# Mutating a minibinder against a VapC family toxin

The target is a type II toxin-antitoxin system VapC family toxin from Verrucomicrobiaceae.

Target sequence: MILLDTDHISALQADGGAARDHLLRKMDASEDQDFAVTVISLEEQMRGWLAEIHGELDFTRQVGGYERLAGLTSFYSHWAVVGYTTKAASQTIQLKKAKVRIGTMDLKIASIAKSLNVLLLTANEKDFGQVPGLRRENWLR

Starting binder sequence: MRLSDEEVKRIVRSVIRSFEGRLASGADDPAEVAEDMREEARRELRALSDEPGLLFIVNNRLASLPPDSSAAEYLALVDSGAFDEALRLLR

Folding the sequences together gives this model.
């Protein structure tokens, strides 16, 4: 199993571009074809669209944000979505005890990947590089 | 080179039909037979197209069925709206 971080998911959702094509070619070439996403990325994207909608005072300008929220249900229906389990929560507690200081959502994503002992695809080297024993790669470049 | 949706489906159906005997046999591990079938589908599509993500999306949809699924169940998936939707998301 290979987990995609939110930045890789966003690249797949884009209308095109070199990063999207590079990621898709890497996925085609991968020996491991078991790709999955986390429920934390779904939460992160939902929170982002809700914040955009709530920041918009003109109701007609909210239409695009609601279209993107509805689009999340269609996109995520095509993926294995990995939940935040008791094992992942235990990893989060251990990482906090180890003084790993990254954002809470990133910490939960790392915890899921560690609890499953799987590769995480992320472009966020700055934060995920701080997580001990986390296997990670960047397929956007 | 980009294959049409119908060309992709025709290739995938042909592979599924070629595995019908092994899928029905019970002599081999169902998970291994299902993986071999997905590998064959990827190989045949790779020979005909360099479209980014085509191999991934076809493999991902076929892998959504239980490994002990019949050829009839795989063929029904290929003819389903879910398969059409997966190809559309790629394109």
């Amino acid at each position: 199993m290979i987990l995609l971080d939110t930045d890789h998911i966003s690249a797949l959702q884009a209308d095109g571009g070199a990063a999207r094509d590079h990621l898709l070619r890497k996925m085609d070439a991968s020996e491991d074809q078991d790709f999955a996403v986390t429920v934390i990325s779904l939460e992160e994207q939902m929170r982002g669209w809700l914040a955009e909608i709530h920041g918009e005072l003109d109701f007609t300008r909210q239409v695009g944000g609601y279209e993107r929220l509805a689009g999340l249900t269609s996109f995520y229906s095509h993926w294995a979505v990995v939940g935040y389990t008791t094992k992942a929560a235990s990893q989060t507690i251990q990482l906090k005890k180890a003084k790993v200081r990254i954002g809470t959502m990133d910490l939960k994503i790392a915890s899921i990947a560690k609890s499953l002992n799987v590769l995480l695809l992320t472009a966020n080297e700055k934060d995920f590089g701080q997580v001990p024993g986390l296997r990670r790669e960047n397929w956007l470049r | 080179m980009r294959l049409s949706d119908e060309e992709v489906k025709r290739i995938v159906r042909s592979v599924i039909r070629s595995f019908e005997g092994r899928l029905a046999s019970g002599a081999d591990d169902p998970a291994e037979v299902a993986e071999d079938m997905r590998e064959e589908a990827r190989r045949e599509l790779r020979a005909l197209s360099d479209e980014p993500g085509l191999l991934f999306i076809v493999n991902n949809r076929l892998a959504s069925l239980p490994p002990d699924s019949s050829a009839a169940e795989y063929l029904a998936l290929v003819d389903s709206g879910a398969f059409d939707e997966a190809l559309r998301l790629l394109r």

Every structure and outcome here is computed, and none comes from measurement.

## The binder's helices and the loop before helix 3

Do the binder mutations Asn60→Thr, Ala86→Leu and Leu89→Ala reduce affinity for the target?

Prediction: Yes, affinity seems to fall sharply. In helix 5, Leu86 gains packing against target His78, but Ala89 gives it up, while position 60 still only grazes that residue. Shortening Leu89 may be the costly step, though it is not tested alone. The starting binder remains the parent, the design on which mutants are built.

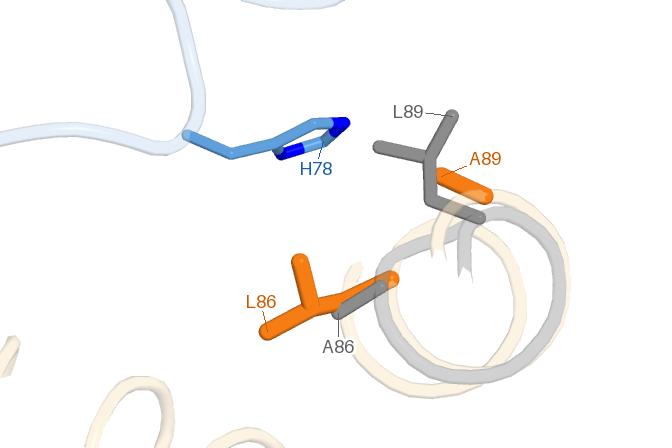
Leu89→Ala and Ala86→Leu beside target His78, with old side chains in gray, new ones in orange and target residues in blue. The close-ups each come from a single predicted structure, whose polar contacts are dashed; the discussion ignores those that don't recur across predictions.

What's the likely effect of Pro52→Ala?

Prediction: Likely a large loss in binding. The parent's loop proline rests against target Asp21, Leu24 and Arg25, whereas the mutant cannot be placed reliably. The ring probably supplies both contact surface and loop rigidity.

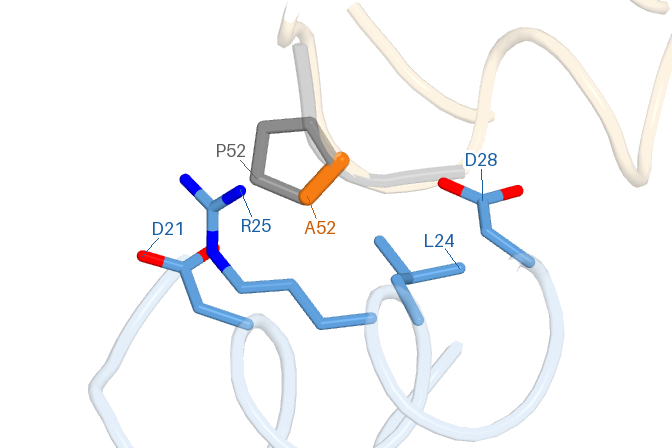
Pro52→Ala with target Asp21, Leu24, Arg25 and Asp28.

Would skipping Glu39→Lys mean missing a better binder?

Prediction: Yes, it is expected to bind better. Neither side chain at this helix 2 position keeps contact with the target, so direct contacts do not explain the gain. The charge reversal might act at a distance. Lys39 is carried forward.

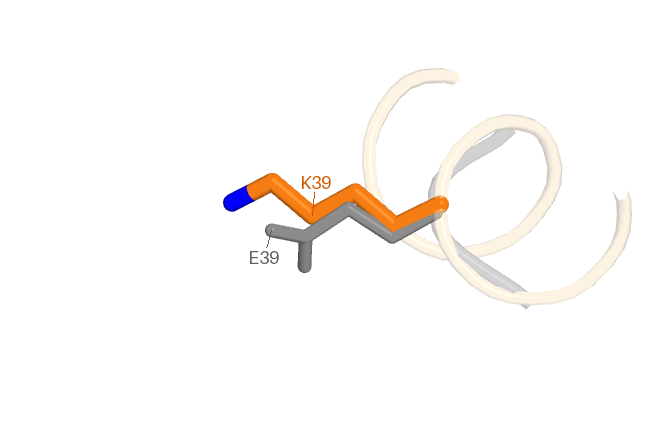
Glu39→Lys, with no target residue near enough to draw.

Do Arg46→His and Leu54→Trp weaken binding?

Prediction: Yes, affinity seems to drop steeply. In helix 2, Arg46 forms a salt bridge with target Asp28, which the shorter, mostly neutral histidine hardly reaches. Trp54 loses leucine's faint contact with Asp28. Binder Leu89 gains packing against target Phe75, but binder Pro52 leaves target Asp21, and two backbone hydrogen bonds, to target Arg25 and Asp28, disappear. Either mutation could be disturbing the loop.

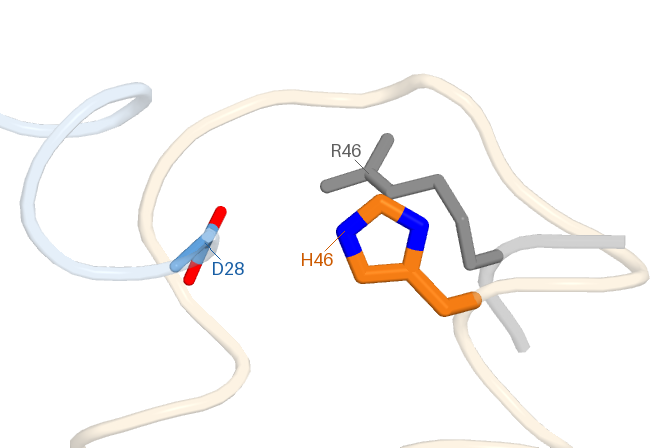
Arg46→His beside target Asp28.

## Helices 3 and 5 and their surroundings

What should we expect from Leu54→Phe with Glu85→Trp?

Prediction: Likely much weaker binding. In the parent, Leu54 skims target Asp28 and Glu85 lies against target His78. The mutant has no dependable bound arrangement, so contacts cannot show which bulky ring is responsible.

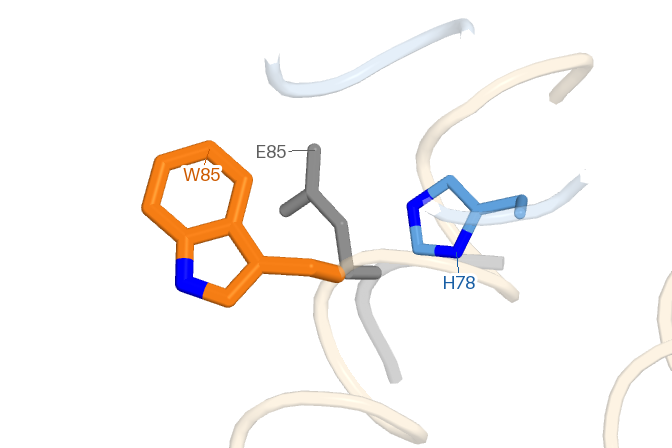
Glu85→Trp beside target His78.

If I pass over Phe56→Trp with Leu90→Ile, do I miss a better binder?

Prediction: Yes, modelled binding improves. In helix 3, Trp56 retains packing against target Met27, Phe35 and Trp79 and a backbone hydrogen bond to Asp28, and its larger ring also reaches Leu24. Position 90 trades a backbone hydrogen bond to target Arg20 for packing against Leu24. Fuller cover of this hydrophobic patch may help, through either mutation. Both join the parent.

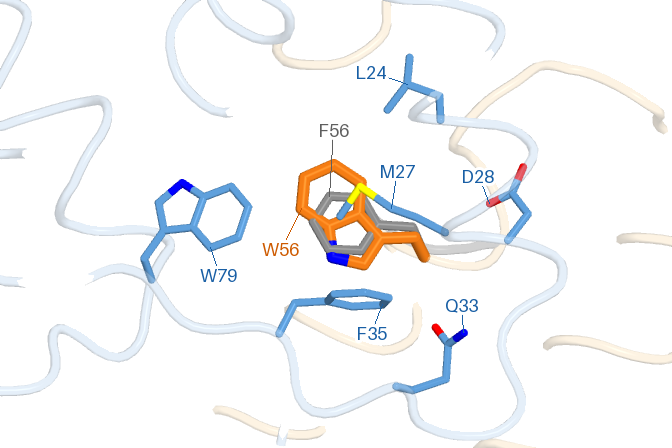
Phe56→Trp among target Leu24, Met27, Asp28, Gln33, Phe35 and Trp79.

Do Asn59→His and Ala86→Asn lower affinity?

Prediction: Yes, it seems to decrease greatly. His59 meets target Gln33 as asparagine does, while Asn86 loses alanine's marginal contact with target His78. The binder also sits differently on the target, which these small local changes do not readily explain.

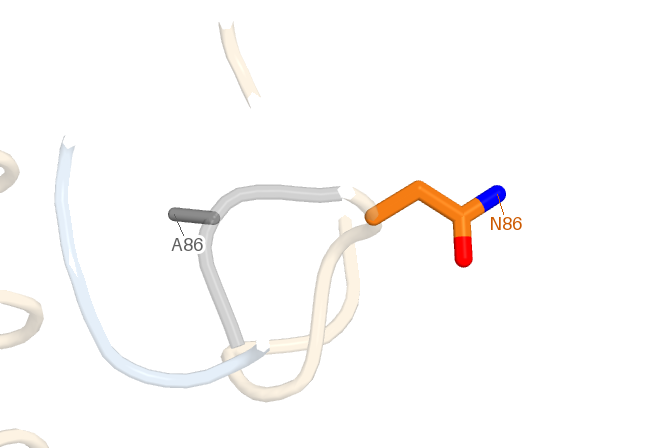
Ala86→Asn, with the old binder laid onto the new pose and no target residue close enough to show.

What's the likely effect of Leu55→Pro, Trp56→Phe and Arg61→Ala?

Prediction: Likely no real change in binding. Pro55 still touches target Asp28 but, lacking an amide hydrogen, loses the backbone bond to it. Phe56 keeps the hydrophobic contacts and its own bond to Asp28. Ala61 gives up a faint contact with target His78, while binder Glu85 gains a hydrogen bond there. The parent is retained.

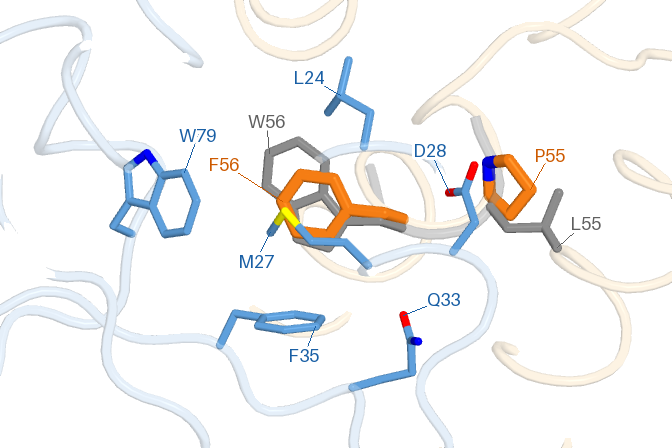
Trp56→Phe and Leu55→Pro with target Leu24, Met27, Asp28, Phe35 and Trp79.

Would dropping Gly53→Leu, Leu54→Tyr and Asn59→Leu cost me a better binder?

Prediction: No, computed binding declines severely. In the parent, Gly53 bonds through its backbone to target Asp28, Leu54 brushes that residue, and Asn59 meets target Gln33. The mutant finds no reliable placement. The loop may need glycine's small size or unusual backbone angles, but the other mutations could also be responsible.

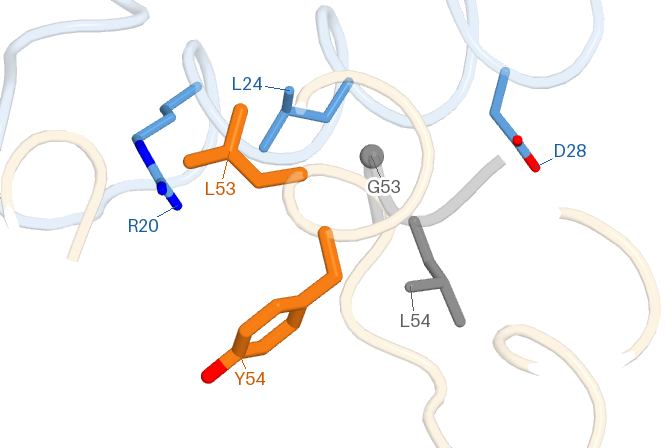
Gly53→Leu and Leu54→Tyr near target Arg20, Leu24 and Asp28.

Does Asp50→Glu reduce the binder's affinity?

Prediction: No, affinity seems steady. Both loop residues make a backbone hydrogen bond to target Arg25, which plausibly leaves side-chain length unimportant. The parent keeps Asp50.

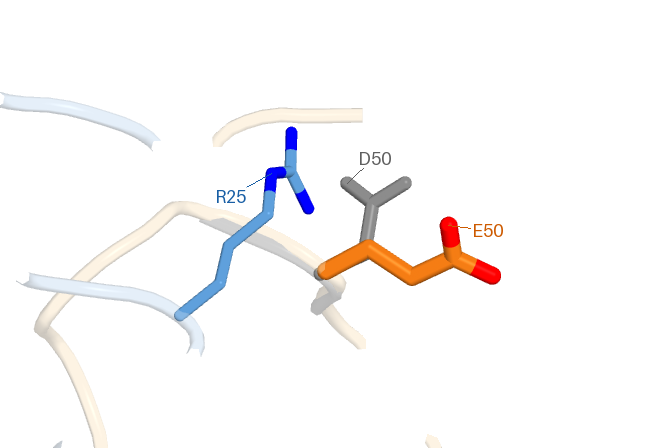
Asp50→Glu beside target Arg25.

How are Asn60→Gln, Asp84→Glu and Leu89→Phe likely to affect binding?

Prediction: Likely a gain. Leu89 lies against target Phe75 and His78, whereas Phe89 contacts Phe75 and Leu12, preserving the backbone bond to target Arg20. Gln60 maintains asparagine's hydrogen bond to the His78 backbone, and binder Arg61 now settles against His78. Position 84 makes no lasting contact either way. An aromatic ring reaching two hydrophobic residues is a plausible cause, though not an isolated one. All three mutations are carried forward.

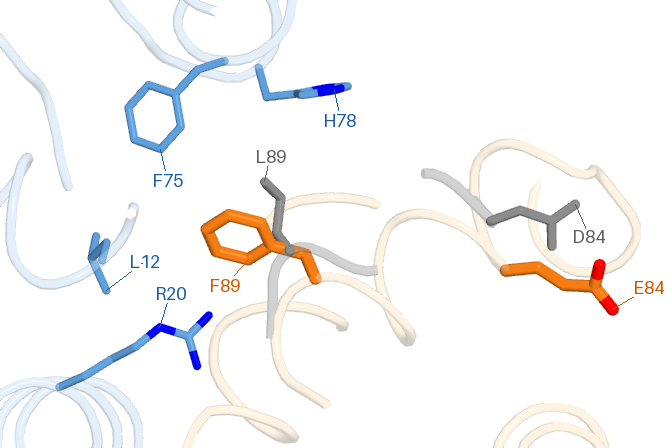
Leu89→Phe and Asp84→Glu with target Leu12, Arg20, Phe75 and His78.

I'm tempted to skip Trp56→Phe on its own. Would I miss a better binder?

Prediction: No, it should bind about the same. Phe56 loses target Leu24 but holds Met27, Phe35, Trp79 and the bond to Asp28, while binder Glu85 gains a hydrogen bond to target His78. Either ring appears adequate, which cautions against crediting tryptophan alone for the earlier gain. Trp56 stays.

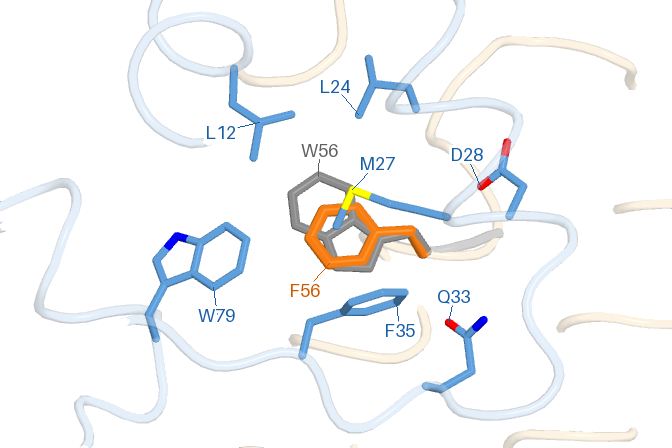
Trp56→Phe with target Leu24, Met27, Asp28, Phe35 and Trp79.

## Around target Asp28

Do Arg46→His, Glu51→Asp and Leu55→Gly reduce affinity?

Prediction: Yes, affinity seems to decrease. His46 packs against target Asp28, which this parent's Arg46 only grazes, and position 51 remains marginal. Gly55 keeps the backbone bond to Asp28 but loses leucine's packing. That loss, or a more flexible start to helix 3, may contribute.

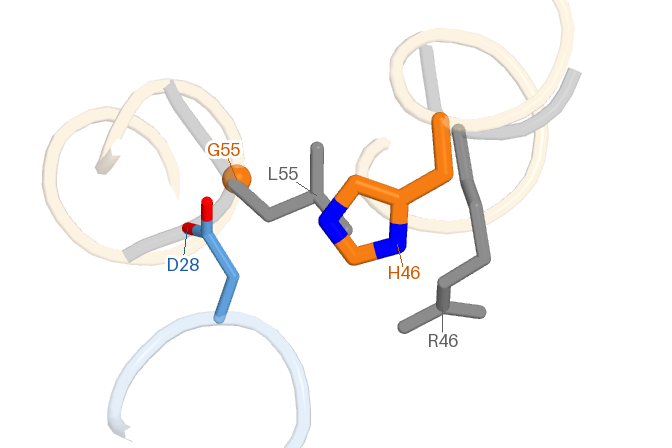
Leu55→Gly and Arg46→His around target Asp28.

What's the likely result of Leu55→Arg with Trp56→Met?

Prediction: Likely a large loss in binding. Arg55 preserves leucine's contacts with target Asp28, and Met56 preserves tryptophan's except for target Leu24. Binder Gln60 loses its bond to target His78, although binder Glu85 and Phe89 gain packing against target His78 and Trp79, respectively. Flexible methionine may fill the patch less well than a ring, but its effect cannot be separated from arginine's.

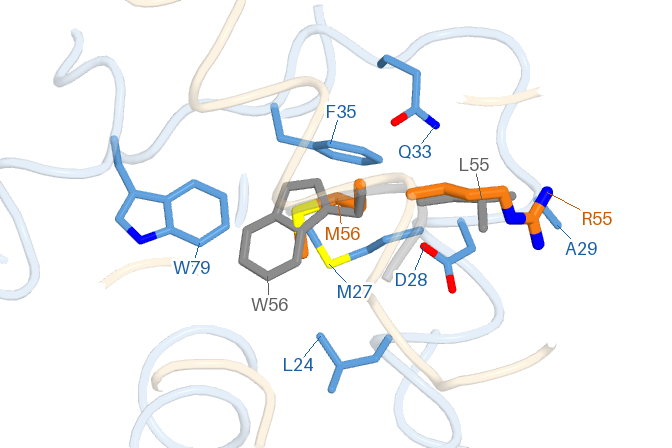
Trp56→Met and Leu55→Arg with target Leu24, Met27, Asp28, Phe35 and Trp79.

Would leaving out Gly53→Trp with Phe89→Leu mean missing a better binder?

Prediction: No, binding is expected to be far weaker. The parent's Gly53 bonds to target Asp28 and its Phe89 covers target Leu12 and Phe75, but the mutant's placement is too uncertain to compare. Earlier parents accommodate Leu89, so crowding at position 53 is the stronger suspect.

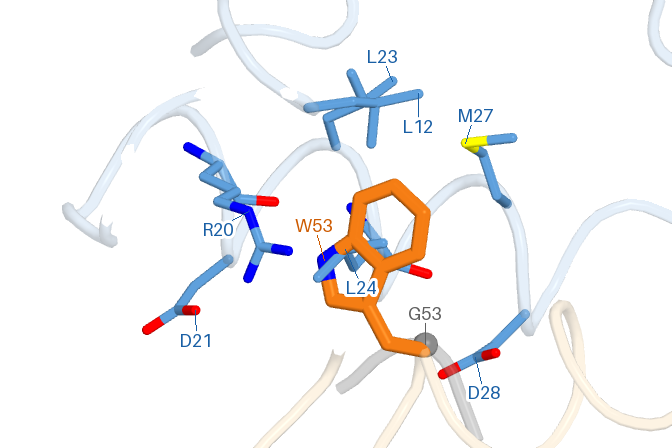
Gly53→Trp, laid onto the parent's pose, near target Arg20, Asp21, Leu24, Met27 and Asp28.

Does Glu51→Asp alone weaken binding?

Prediction: No, affinity seems unchanged. Either acidic loop residue only brushes target Asp28. This suggests that the earlier loss involving Asp51 owes more to His46 or Gly55. The parent stands.

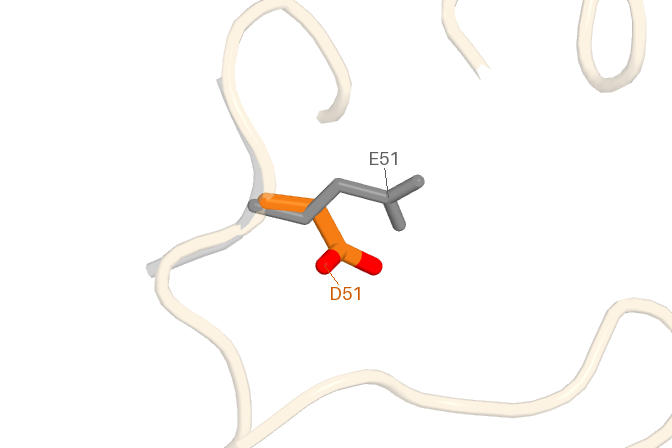
Glu51→Asp, with no target residue within drawing range.

## The whole interface

The best design carries Glu39→Lys, Phe56→Trp, Asn60→Gln, Asp84→Glu, Leu89→Phe and Leu90→Ile. It is predicted to bind far better than the starting binder, with a confidently modelled interface.

Final sequence: MRLSDEEVKRIVRSVIRSFEGRLASGADDPAEVAEDMRKEARRELRALSDEPGLLWIVNQRLASLPPDSSAAEYLALVDSGAFEEALRFIR

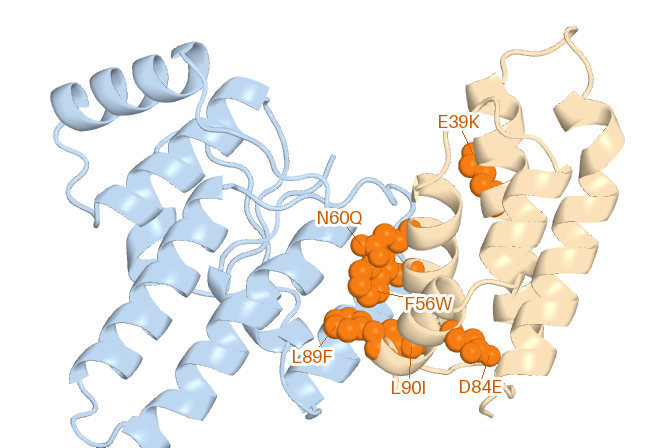
The final complex, with the target in pale blue, the binder in pale orange and side chains that differ from the start as orange spheres.

The predictions favor a compact binder loop, with Pro52 against the target helix bearing Asp21, Leu24 and Arg25, and backbone hydrogen bonds from binder positions 53, 55 and 56 to target Asp28. Position 55 appears to need some packing, from leucine or possibly proline. Position 56 suits tryptophan or phenylalanine against target Met27, Phe35 and Trp79, and position 89 suits a large hydrophobic side chain, with phenylalanine reaching target Leu12 and Phe75.

Polar binder residues complete the interface: Arg42 and Asn59 meet target Gln33, while Gln60 and Arg61 meet target His78. Lysine is favored over glutamate at 39 despite lacking steady contact, and either acidic residue serves at 50 and 51.

The predictions argue most directly against alanine at 52. On the less certain evidence of combined mutations, they also discourage bulk at 53, aromatic rings at 54, glycine at 55, Arg55 paired with Met56, replacing Asn59 or Ala86, and trimming position 89 to alanine.